# Reshaping a minibinder against the repressor MngR

A single phenylalanine is the only aromatic residue in this site on MngR, the mannosyl-D-glycerate transport/metabolism system repressor from Actinomycetes. It sits on a largely nonpolar patch of strands, bordered by proline-rich loops.

Target sequence: MDYDPTRPKWQQVADTIRERITDGTLPPLALVSEVQLEAEFGVARGTVRKATAALREEGLIVTTPGLGSFVAPPADS

Starting minibinder, 71 residues: MSARARELDAVIEFLRSNGAESPVVTSRLKRRTLKQLRTIMDSFRQLVEKGPEALRAFVATVEAYEAKAEQ

All structures and outcomes here are computed predictions, and none comes from an experiment.

At the start, binder helix 3 runs across the target's Pro27, Ala30 and Leu31, while helix 4 covers the target's Phe70 and Leu29 and reaches Pro73. Each round makes replacements in the baseline, the best design so far.

## Round 1: V11M+S43Q

Binder Val11, in helix 1, has no lasting contact with the target. Ser43, in helix 3, rests against target Ala30 and Leu31 and hydrogen-bonds to the Leu31 backbone. Predicted affinity decreases sharply, and the pair is dropped. No reliable binding arrangement emerges. Glutamine may be too long for the serine's place, though an effect of V11M cannot be excluded.

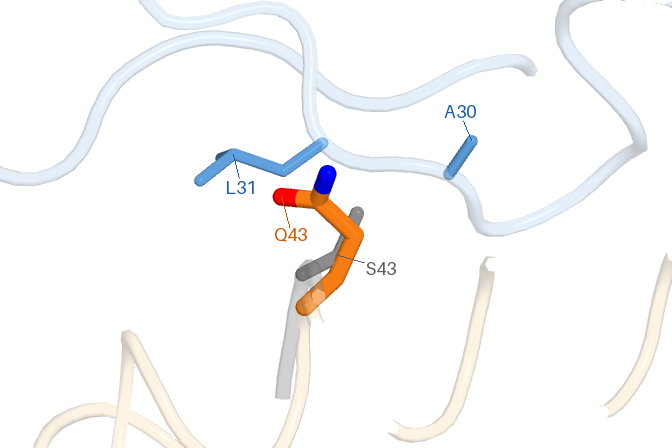
S43Q beside target Ala30 and Leu31, with the old side chain gray, the new one orange and target residues blue. These views use one predicted model apiece and draw its polar contacts as dashes; some don't hold up in repeat predictions, and the text doesn't count them.

## Round 2: L47V+Y65L

Binder Leu47, in helix 3, grazes target Leu31 and Leu67; Tyr65, in helix 4, lies against target Val62, Ala72 and Pro73. The pair is predicted to be harmless but brings no gain, so the baseline stands. Val47 loses contact, and Leu65 keeps only target Val62. Apparently a leucine can do much of the ring's job here.

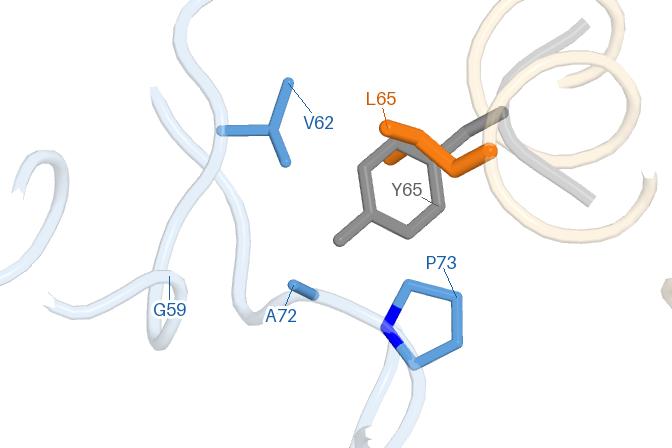
Y65L with target Val62, Ala72 and Pro73.

## Round 3: S43I

Binder Ser43, with its hydrogen bond to the target's Leu31 backbone, now changes alone. The replacement is predicted to diminish binding and is discarded. Again the binder cannot be placed with confidence. Isoleucine and glutamine both add bulk and remove the hydroxyl, which suggests that this spot suits a small hydrogen-bonding residue.

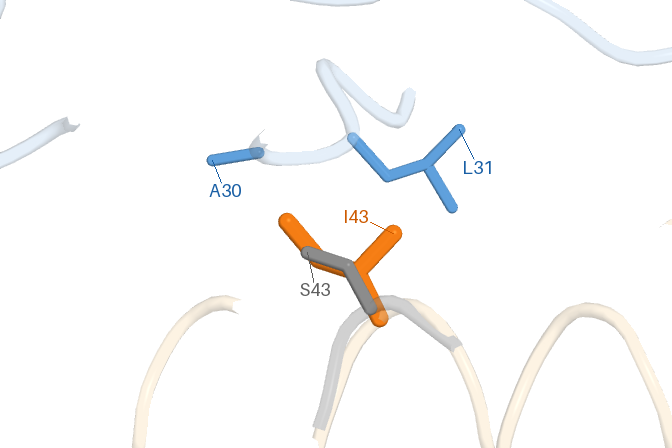
S43I laid onto the earlier design's pose, beside target Ala30 and Leu31.

## Round 4: I40V+E66M

Binder Ile40, in helix 3, touches target Pro27, and Glu66, in helix 4, touches target Pro73. Predicted affinity increases greatly, and this becomes the baseline. Val40 keeps its proline contact, Met66 reaches target Pro73 and Ala75, and binder Arg28 gains a hydrogen bond to the target's Pro74 backbone. Methionine plausibly suits this nonpolar loop better than a carboxylate does, but the credit belongs to the pair.

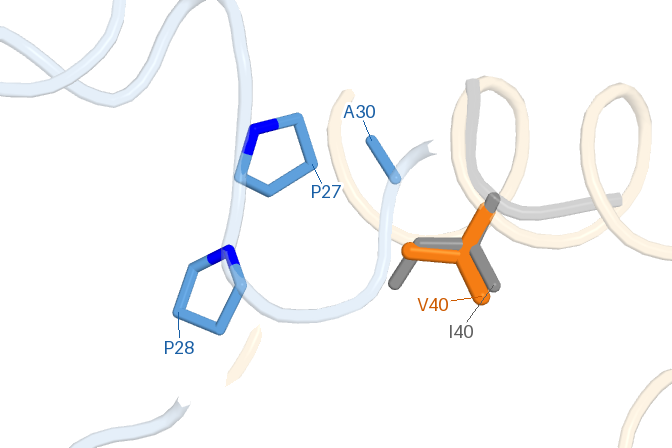
I40V with target Pro27, Pro28 and Ala30.

## Round 5: R28Y

From helix 2, binder Arg28 leans on target Pro73 as well as bonding to the Pro74 backbone. Tyrosine is predicted to be very harmful and is not kept. The ring touches only Pro74, without the hydrogen bond. It may be too broad and rigid to settle against this loop.

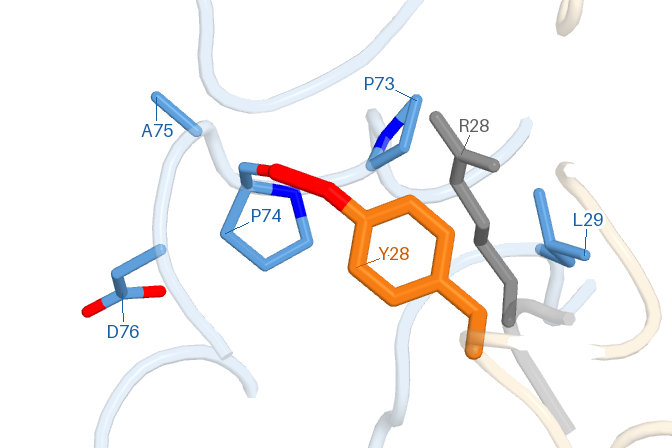
R28Y with target Leu29 and Pro73 through Asp76.

## Round 6: V40Y+M66Y

Binder Val40 sits on target Pro27, and Met66 on target Pro73 and Ala75. The two tyrosines are predicted to diminish binding severely, leaving the baseline in place. The complex has no dependable geometry from which to read contacts. Crowding by either ring, or both, is a reasonable guess.

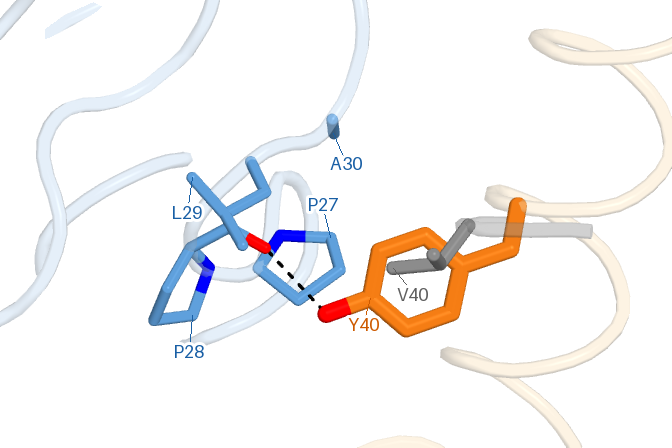
V40Y with target Pro27 through Ala30.

## Round 7: R28I

Binder Arg28, which meets target Pro73 and the Pro74 backbone, becomes isoleucine. This is predicted to boost binding and joins the baseline. Ile28 nestles against target Leu29, Pro73 and Pro74, while binder Tyr65 lets go of target Ala72. A compact hydrophobic fit seems to be worth more than the arginine's hydrogen bond.

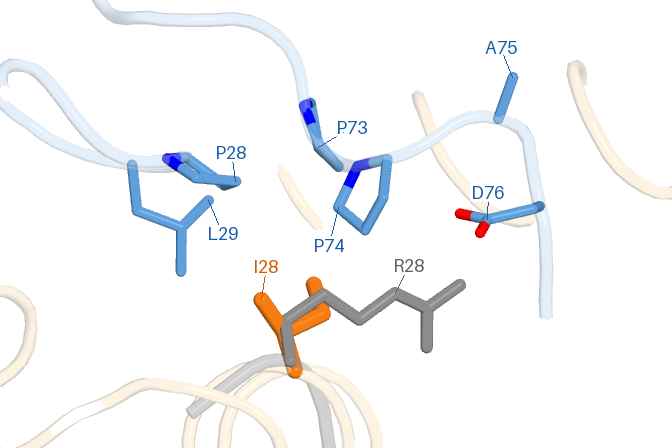
R28I with target Leu29, Pro73, Pro74 and their neighbors.

## Round 8: T39I

Binder Thr39, in helix 3, lies against target Pro27. Predicted affinity is essentially unchanged, and threonine stays. Ile39 touches the same proline, so its extra nonpolar surface appears to find nothing more to cover.

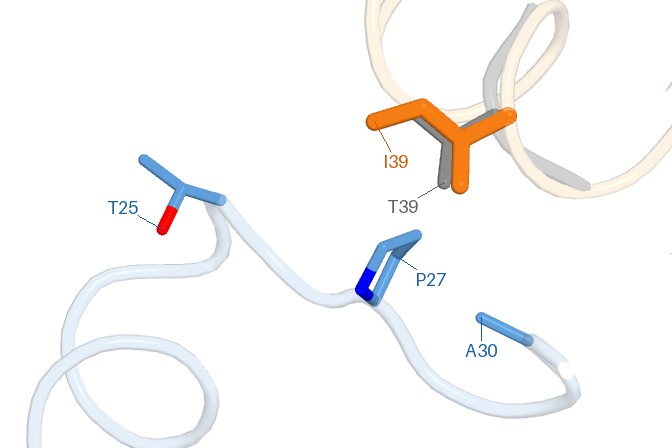
T39I with target Thr25, Pro27 and Ala30.

## Round 9: K30E+T39I

The same replacement over target Pro27 now comes with a charge reversal at binder Lys30, a helix 2 residue with no stable target partner. Together they are predicted to be harmless, with no benefit, and neither is adopted. Ile39 still meets the proline, and Glu30 stays off the target, probably too far away for its charge to matter.

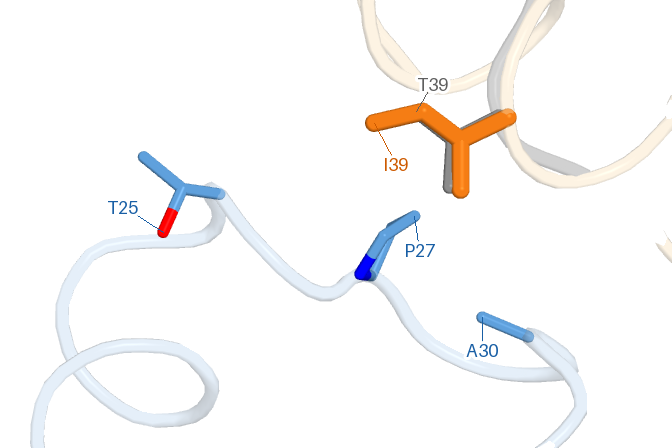
The T39I half of the pair, near target Thr25, Pro27 and Ala30.

## Round 10: Q46R+Y65A

Binder Gln46, in helix 3, touches target Leu31 and hydrogen-bonds to target Gln36; Tyr65 covers target Val62 and Pro73. Predicted affinity decreases steeply, so the baseline holds. Arg46 preserves both of the glutamine's interactions, but Ala65 only brushes Pro73, and binder Thr61 loses target Thr64. Lost packing at position 65 is the likelier cause, although the arginine may share the blame.

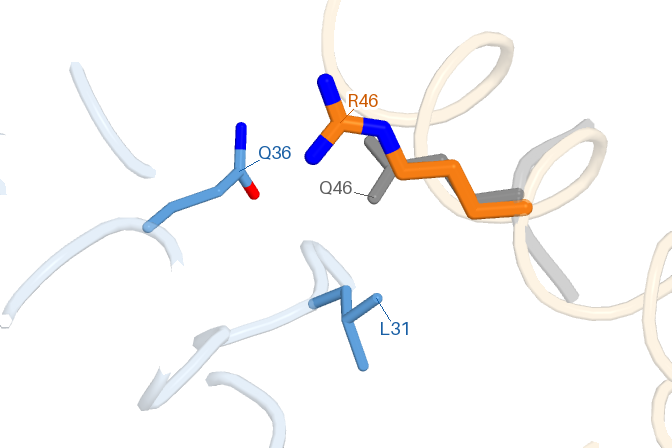
Q46R with target Leu31 and Gln36.

## Round 11: K30E

Binder Lys30, outside the interface, is replaced on its own. The effect on binding is predicted to be neutral, and lysine remains. Glutamate finds no target partner either, consistent with round 9.

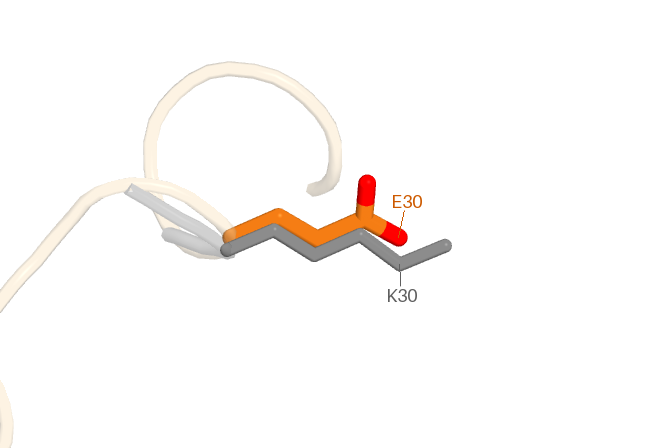
K30E, with no target residue near enough to draw.

## Round 12: I28A+L47V

Binder Ile28 contacts target Leu29, Pro73 and Pro74, while Leu47 skims target Leu31 and Leu67. Shortening both is predicted to be harmful, and the pair is set aside. Ala28 hardly reaches target Leu29 and Pro73. Val47 settles on target Leu31, binder Leu29 and Val40 pick up target Leu29, and binder Lys50 bonds to the target's Gly66 backbone. These gains apparently fail to make up for the isoleucine, the likelier loss since L47V was tolerated in round 2.

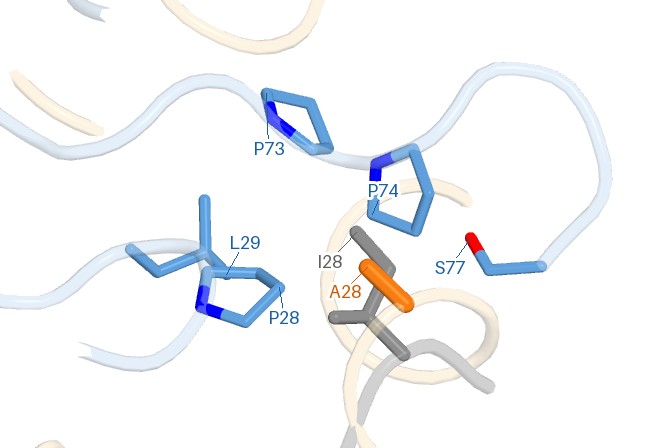
I28A with target Pro28, Leu29, Pro73 and Pro74.

## Round 13: T39S

Binder Thr39, on target Pro27, gives up its methyl group. Predicted affinity decreases, and threonine is retained. Ser39 still touches the proline and binder Val40 gains target Leu29, but binder Gln36 loses a hydrogen bond to the target's Gly24 backbone. Since isoleucine is tolerated, a beta-branched side chain may help seat this part of the helix.

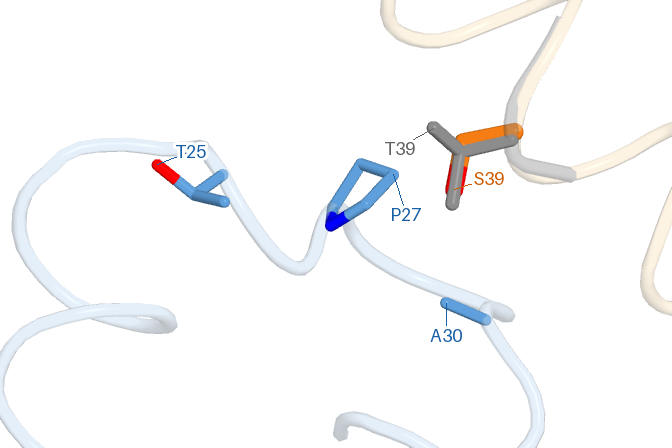
T39S with target Thr25, Pro27 and Ala30.

## Round 14: I28D

Aspartate replaces binder Ile28 amid target Leu29, Pro73 and Pro74. The change is predicted to diminish binding strongly and is rejected. Asp28 keeps Leu29 but loses both prolines, while binder Tyr65 regains target Ala72. A carboxylate probably pays to shed water here and gets little back from its nonpolar neighbors.

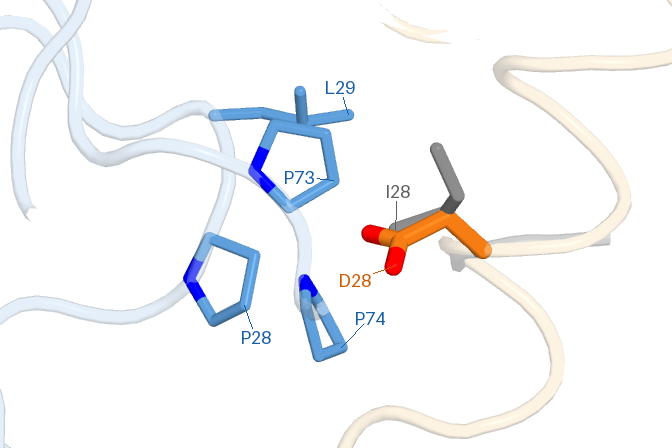
I28D with target Pro28, Leu29, Pro73 and Pro74.

## Round 15: A54L+V62K

In helix 4, binder Ala54 just reaches target Leu67, and binder Val62 presses on target Leu29 and Phe70. The pair is predicted to be very harmful, and the baseline is unchanged. Leu54 makes fuller contact with Leu67, but Lys62 leaves Phe70 and scarcely meets Leu29, and binder Ile28 slips off target Pro73. A charge in the hydrophobic center is the natural suspect, though it is not tested alone.

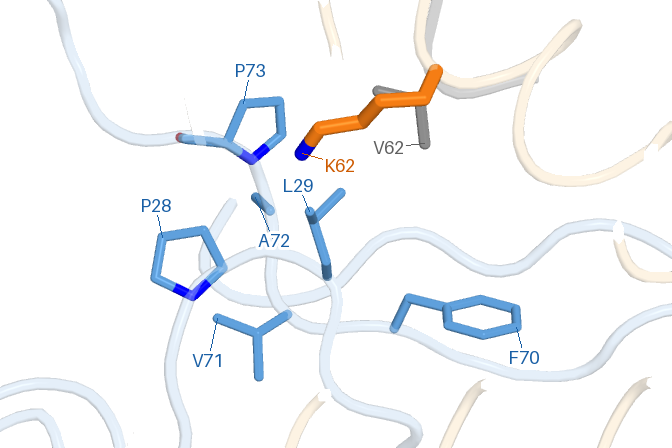
V62K with target Leu29, Phe70, Pro73 and nearby residues.

## Round 16: F58T

Binder Phe58, in helix 4, also lies against target Leu29 and Phe70. Threonine is predicted to be helpful and enters the baseline. Thr58 keeps Phe70, binder Phe44 takes up target Leu29, and binder Lys50 hydrogen-bonds to the target's Leu67 backbone, while binder Thr61 loses target Thr64. Removing the ring may let helix 3 settle more closely on the target.

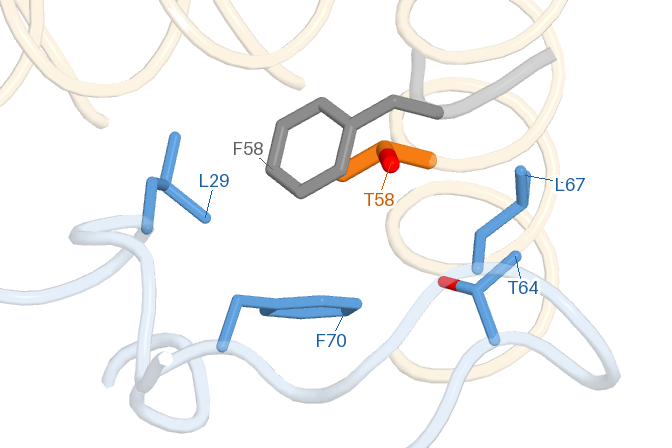
F58T with target Leu29, Thr64, Leu67 and Phe70.

## The resulting design

The best design overall carries R28I+I40V+F58T+E66M, and its predicted affinity is far higher than that of the start.

Final sequence: MSARARELDAVIEFLRSNGAESPVVTSILKRRTLKQLRTVMDSFRQLVEKGPEALRATVATVEAYMAKAEQ

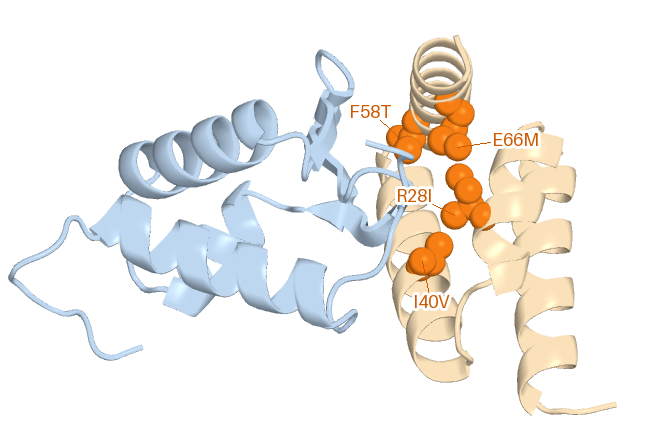
The final complex, with the target pale blue, the binder pale orange and side chains that differ from the start as orange spheres.

## What MngR wants from a binder

The predictions favor nonpolar side chains of moderate size over the target's Leu29, Phe70 and flanking prolines. At binder position 28, isoleucine does best among the residues tried. Valine suits binder position 62, and position 65 seems to need substantial nonpolar bulk, either tyrosine or leucine, although both readings rest on paired replacements. Binder Val40 and Met66 are favored together. More bulk is not always useful, since threonine outperforms phenylalanine at position 58.

Along binder helix 3, the models prefer a small hydrogen-bonding serine at position 43 and a beta-branched residue at 39. Binder Gln36, Gln46 and Lys50 supply further hydrogen bonds, while position 30, off the interface, accepts either charge.

The predictions argue against enlarging binder Ser43, trimming Thr39, or placing tyrosine or aspartate at position 28. With less certainty about the individual culprit, they also disfavor alanine at 28 or 65, lysine at 62, and tyrosines at 40 and 66 together.